The starting design is a 94-residue minibinder that lays its third and fourth helices against an ACT domain-containing protein from an Elusimicrobiota bacterium, mostly across the target's β-strands.

Target sequence: MKRYLLTAAGRDRAGLVAAVSKTLFDNGCNLEDSAMTRLQGEFAVLVIFSGPAKVAGVERALRALGKKTGLAIHLKPLTAREARSPRNADNGVLVTVYGVDRPGIVHRVTALLAKAKVNITDLTTHRTAAPGTPSGYILYVEGEAPTGLAPAALETSLRAGVAELGVTLNVKPLATQAL

Starting binder: SELRARLRDIIDYLAELGRDAERIRRFIAAVDRLYDRAPPRRRILLASLKESLEEQLSRVESGEDGDDPIERRYRLKERRIAIAFAETLFDNNQ

Binder helix 3 gathers R41, I44 and L45 around target Y98, with E51 reaching target H126. Helix 4 sets I70, Y74, I81 and F85 against the sheet, with charged side chains forming salt bridges alongside them.

All structures and outcomes here are computed predictions of the interface, not measurements. Each step mutates the binder and is compared with the template, the best design so far.

## Step 1: L45F

Binder L45 rests against target Y98, and L45F replaces its branched side chain with an aromatic ring. The predicted verdict on binding is strongly unfavorable. The variant has no reliable docked position, so its contacts cannot be read. The ring may be too bulky for the space beside the tyrosine. The starting design remains the template.

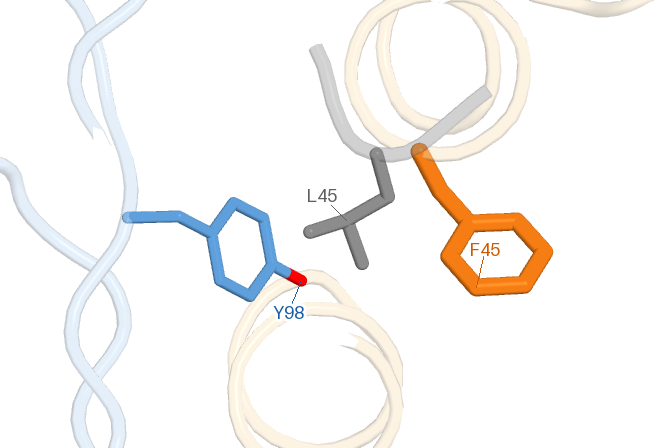
L45F beside target Y98, overlaid on the earlier design's pose, with the old side chain gray, the new one orange and target residues blue. These views use one predicted model apiece and draw its polar contacts as dashes; the discussion ignores those that don't recur across predictions.

## Step 2: L45F and K77H

L45F, next to target Y98, is paired with K77H, which replaces a lysine salt-bridged to target D122. Relative to the template, this variant is predicted to reduce binding greatly. Again the model cannot place the binder with confidence. Histidine is shorter than lysine and mostly uncharged, but L45F alone is enough to produce this result, so little is learned about position 77. Neither mutation is kept.

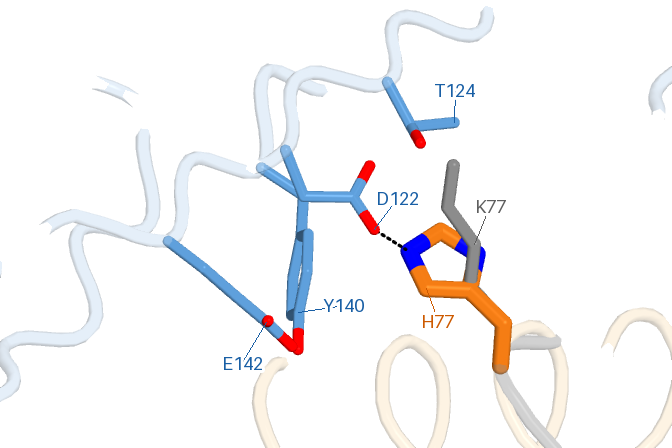
K77H with target D122, T124, Y140 and E142.

## Step 3: I70E and K77N

Binder I70 nestles among target V17, L31, S34 and M36, while K77 pairs with target D122. For the I70E/K77N variant, predicted binding deteriorates sharply, and no dependable pose emerges. Glutamate would put a charge into a largely nonpolar patch, and asparagine cannot form a salt bridge. Either could be responsible, and both are dropped.

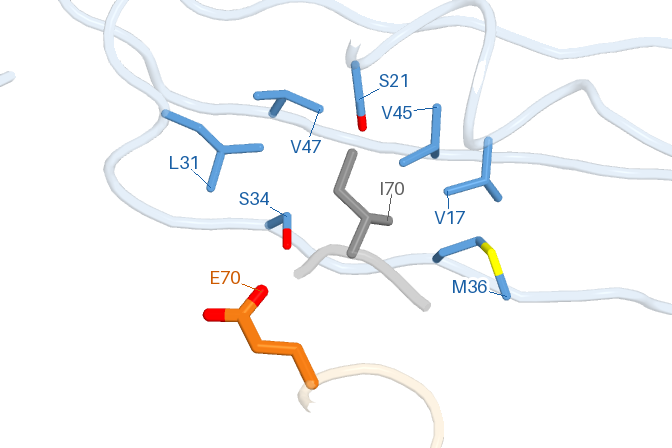
I70E, overlaid on the earlier design's pose, with target residues including V17, L31, S34 and M36.

## Step 4: E51D and S52F

Binder E51 lies against target H126 and hydrogen-bonds to it, whereas S52 has no consistent partner. With E51D and S52F, the modelled association seems to improve. D51 keeps both interactions, and F52 makes no lasting contact with the target. A shorter acid may hold the histidine with less loss of flexibility, but the contacts do not explain the gain or show which mutation supplies it. Both enter the template.

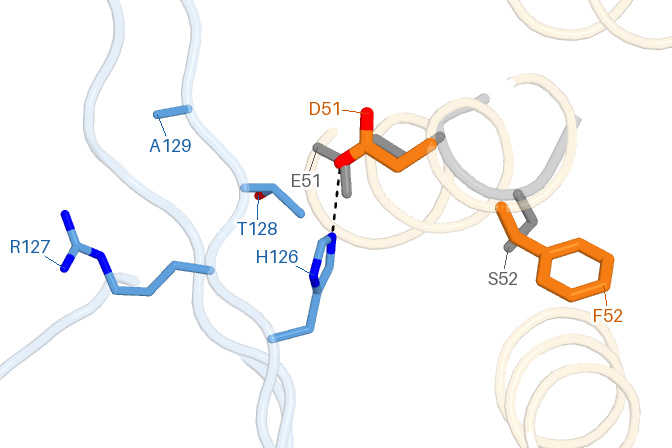
E51D and S52F with target H126, R127, T128 and A129.

## Step 5: A47L

Here A47L is examined, at a binder alanine that touches target T128. Predicted binding is enhanced by it. Leucine keeps that contact and extends to A130 in the adjoining target loop, while binder R80 gains a contact with target L179. The longer nonpolar side chain probably covers surface that a methyl group cannot reach. A47L is carried forward.

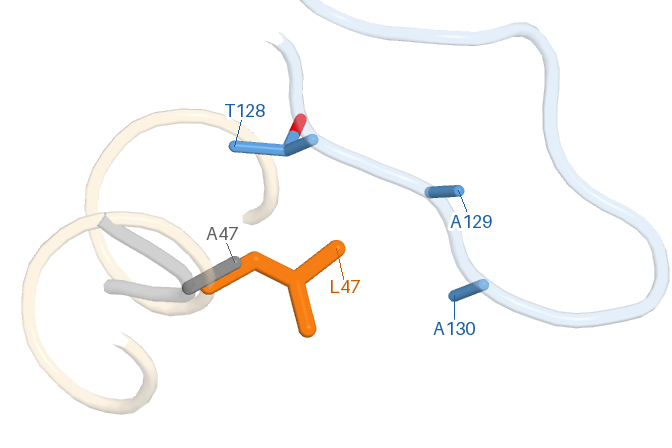
A47L with target T128, A129 and A130.

## Step 6: K77L and F85W

In the current template, K77 forms salt bridges with target D122 and E142, and F85 sits on target T96, Y98, I138 and Y140. For K77L with F85W, the computed verdict is strongly unfavorable.

L77 still touches D122 but cannot complement either acid. W85 contacts T96, I138 and L139, giving up both tyrosines. Some contacts of helix 3 shift as well. Lost charge pairing and a poorly fitting larger ring are both plausible causes, and the template is unchanged.

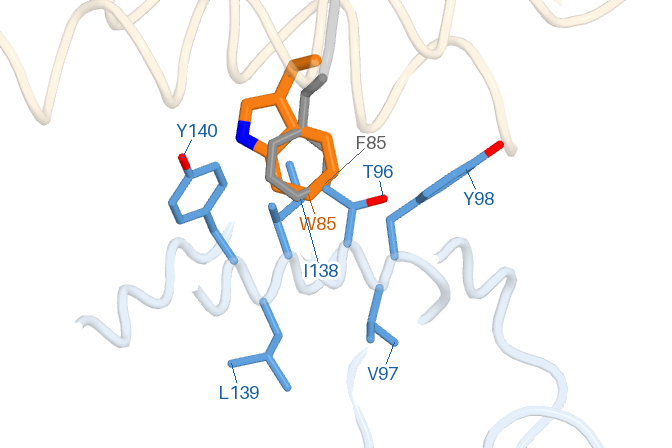
F85W with target residues including T96, Y98, I138, L139 and Y140.

## Step 7: R41Q and I81M

Binder R41 leans on target Y98 and hydrogen-bonds to target T168 and the G166 backbone. Binder I81 covers target T124 and Y140. The predicted effect of R41Q with I81M is to reduce binding.

Q41 keeps the arginine's partners and adds target G99 and the Y98 backbone. M81 also reaches target H126, but binder D51 loses its hold on that residue, and binder S48 leaves target I138. Methionine may displace the aspartate, in which case a new contact comes at the expense of a better one. The pair is set aside.

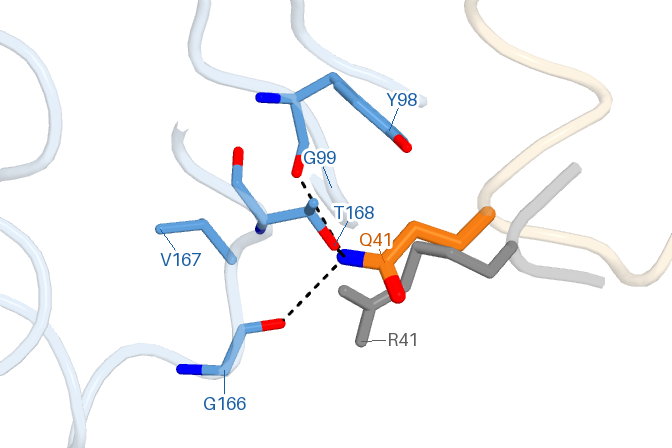
R41Q with target Y98, G99, G166, V167 and T168.

## Step 8: I44W and L76Y

Binder I44 fits against target Y98, G99, V100 and G136, while L76 only grazes target L179. For the I44W/L76Y variant, modelled binding deteriorates greatly.

W44 gains a hydrogen bond to the target P134 backbone but leaves Y98. Y76 settles on L179 as binder R80 loses it, and binder S48 and D51 also lose packing. The large rings may push their neighbors out of position, though their effects cannot be separated. Neither is retained.

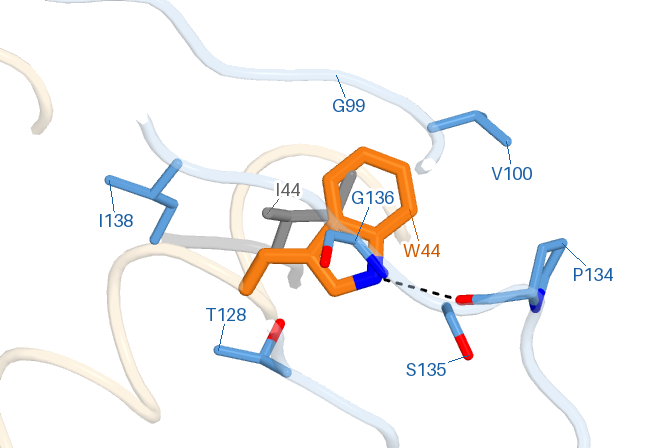
I44W with target residues including G99, V100, P134 and G136.

## Step 9: L45Y

L45Y puts a tyrosine in place of the binder leucine that touches target Y98. With this mutation, the predicted association seems to deteriorate severely. The model finds no convincing way to dock the variant. Together with step 1, this suggests that an aromatic ring fits poorly here, with or without a hydroxyl group. Leucine stays.

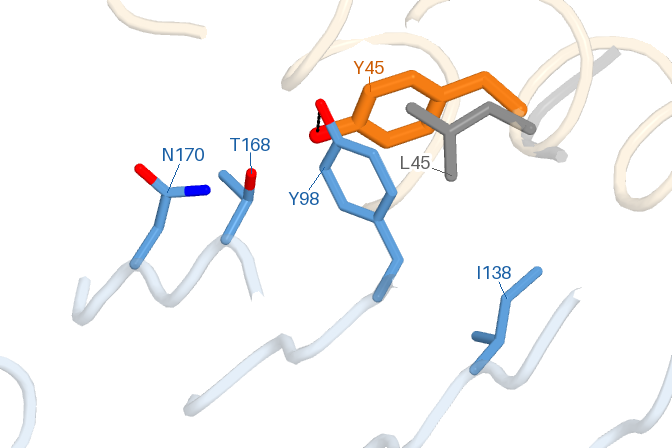
L45Y with target Y98, I138, T168 and N170.

## Step 10: I44R

Here I44R is examined, replacing the binder isoleucine that contacts target Y98, G99, V100 and G136. Computed binding is greatly diminished by it. Arginine retains only G136. Glycines leave the target backbone exposed, and a compact, branched hydrocarbon probably fits against that surface better than a long, charged chain. The template keeps I44.

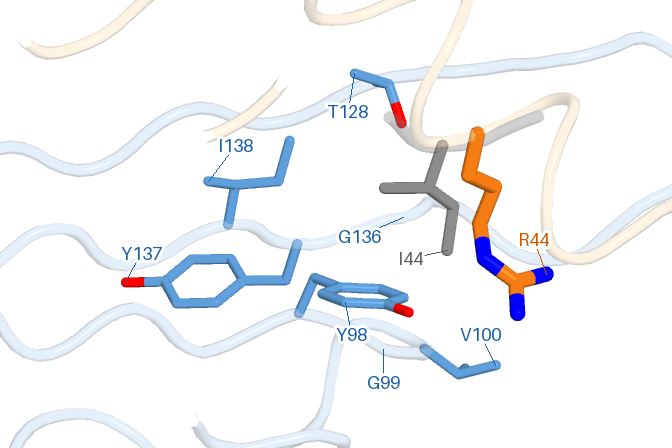
I44R with target residues including Y98, G99, V100 and G136.

## Step 11: E71F

E71F replaces a binder glutamate that forms a salt bridge with target R38. The predicted verdict on binding is neutral. Phenylalanine lies against target V17, M36 and R38. Elsewhere, binder L47 gains target A129 and binder R80 loses target L179. The new packing apparently makes up for the lost charge pair without surpassing it, so E71 remains.

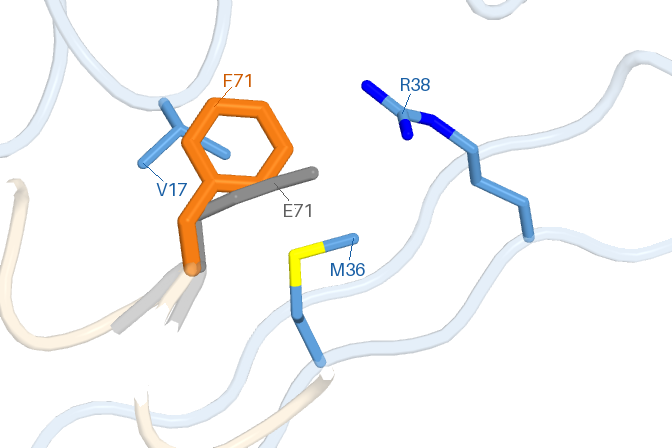
E71F with target V17, M36 and R38.

## Step 12: D68P and Y74L

D68, in the binder loop before helix 4, touches target V17 and hydrogen-bonds to target S21. Binder Y74 spans target M36 and T37. Together, D68P and Y74L are predicted to reduce binding greatly.

Proline keeps V17 but loses the hydrogen bond, leucine reaches only M36, and binder I70 slips off target L31. The two mutations likely loosen the same end of the interface, in unknown proportions. Both are discarded.

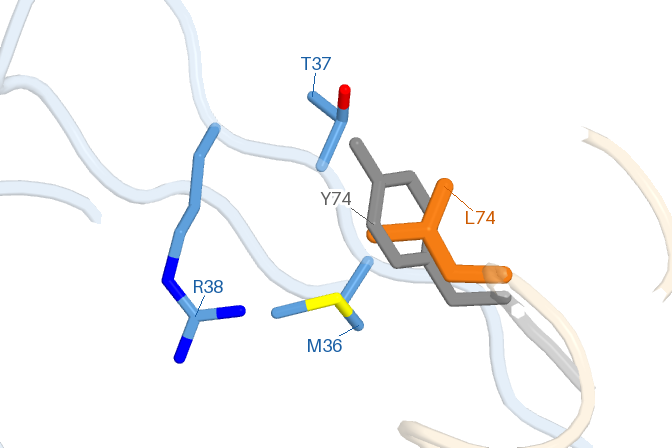
Y74L with target M36, T37 and R38.

## Step 13: R73K and E87Q

Binder R73, which pairs with target D33 in the starting design, now only brushes target S34. Binder E87 forms a salt bridge with target K172. For the R73K/E87Q variant, predicted binding improves.

K73 restores the bridge to D33, lies against S34 and hydrogen-bonds to its backbone. Q87 scarcely reaches K172. Binder F85 gains target L139, while binder N92 loses a hydrogen bond to target Y98. The better-seated lysine is a plausible source of the gain, although it is not tested alone. Both mutations join the template.

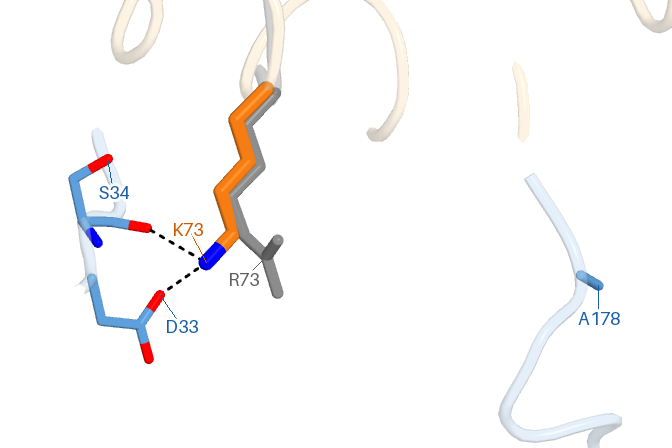
R73K with target D33, S34 and A178.

## Step 14: D68R and F85V

Binder D68 contacts target V17 and S21, and F85 now covers target T96, I138, L139 and Y140. With D68R and F85V, the modelled association seems to deteriorate.

R68 touches target V17 and A18 but makes no hydrogen bond to S21. Valine appears too short to reach the sheet and has no stable contact. Binder N92 regains target Y98, but binder I44 leaves it, and binder E71 loses its bridge to target R38. Either mutation could account for the decline, and neither is adopted.

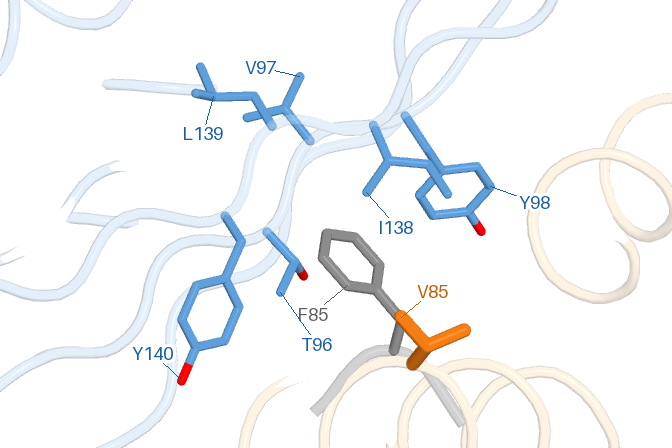
F85V with target residues including T96, I138, L139 and Y140.

## Step 15: R41E and R59A

Here R41E and R59A are examined. Binder R41 contacts target Y98, G99, G166 and T168, while R59 has no regular partner. Predicted binding is essentially unaffected by the pair.

E41 makes only glancing contact with Y98, A59 stays clear of the target, and binder F85 loses target L139. The contacts do not explain why these losses cost so little. The hydrogen bonds of R41 may be dispensable, or R59A may compensate indirectly. The template stands.

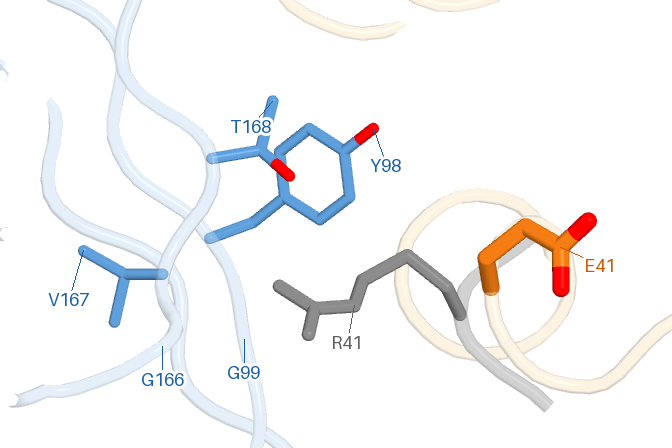
R41E with target Y98, G99, G166, V167 and T168.

## Step 16: L45F

L45F is now made in the current template, where binder L45 still rests on target Y98. The computed verdict is unfavorable, though less so than in step 1.

This time a pose is obtained, with F45 against Y98 and a new hydrogen bond from binder Y35 to target T133. However, binder R41 loses target Y98, G99 and G166. The ring seems to fit only by disturbing its surroundings, although step 15 cautions against blaming the R41 losses alone. L45 is retained.

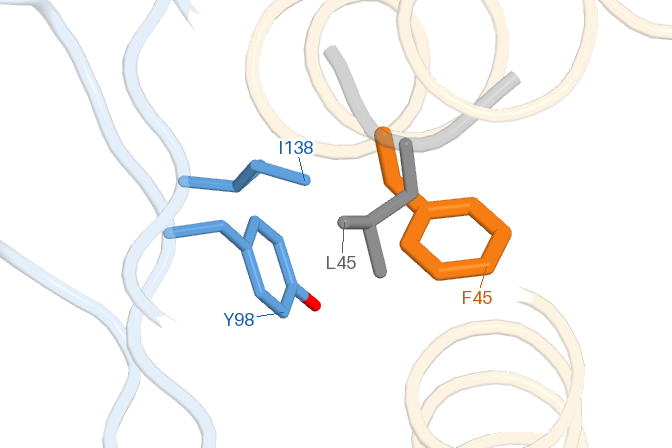
L45F with target Y98 and I138.

## The resulting design

The best design is the template from step 13, carrying A47L, E51D, S52F, R73K and E87Q. Its interface is modelled with confidence, and it is predicted to bind far better than the starting design.

Final binder: SELRARLRDIIDYLAELGRDAERIRRFIAAVDRLYDRAPPRRRILLLSLKDFLEEQLSRVESGEDGDDPIERKYRLKERRIAIAFAQTLFDNNQ

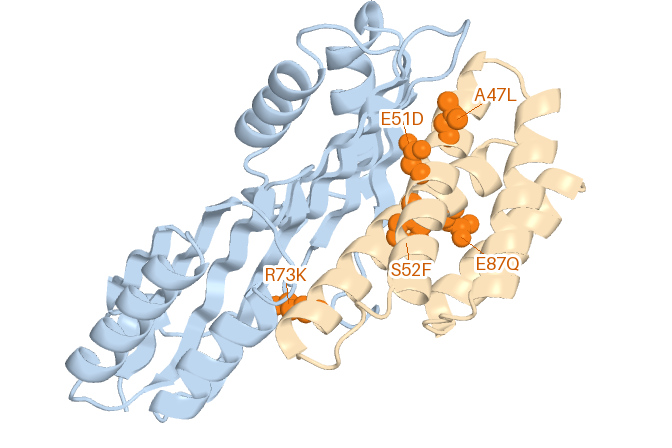
The final complex, with the target pale blue, the binder pale orange and side chains that differ from the start as orange spheres.

## What the target wants

On binder helix 3, the predictions favor medium-sized aliphatic side chains: I44 and L45 around target Y98, and L47 reaching target T128 to A130. Single mutations make this the firmest lesson. Avoid aromatic rings at position 45 and arginine at 44, where tryptophan also fares poorly in combination. Further along, the favored design has D51 hydrogen-bonded to target H126, accompanied by F52.

Around helix 4, the evidence comes mostly from paired mutations and is less certain. The predictions favor nonpolar packing by I70, Y74, I81 and F85, and variants with either a larger or a smaller residue at 85 do worse. They also favor lysines at 73 and 77, facing target D33 and D122, and D68 to hydrogen-bond with target S21. Avoid putting a charge at 70 or removing the one at 77.

Binder positions 41, 71 and 87 appear more tolerant, since each can give up polar contacts in a variant with no predicted net loss. New contacts seem most useful when they extend the interface and leave the existing packing in place.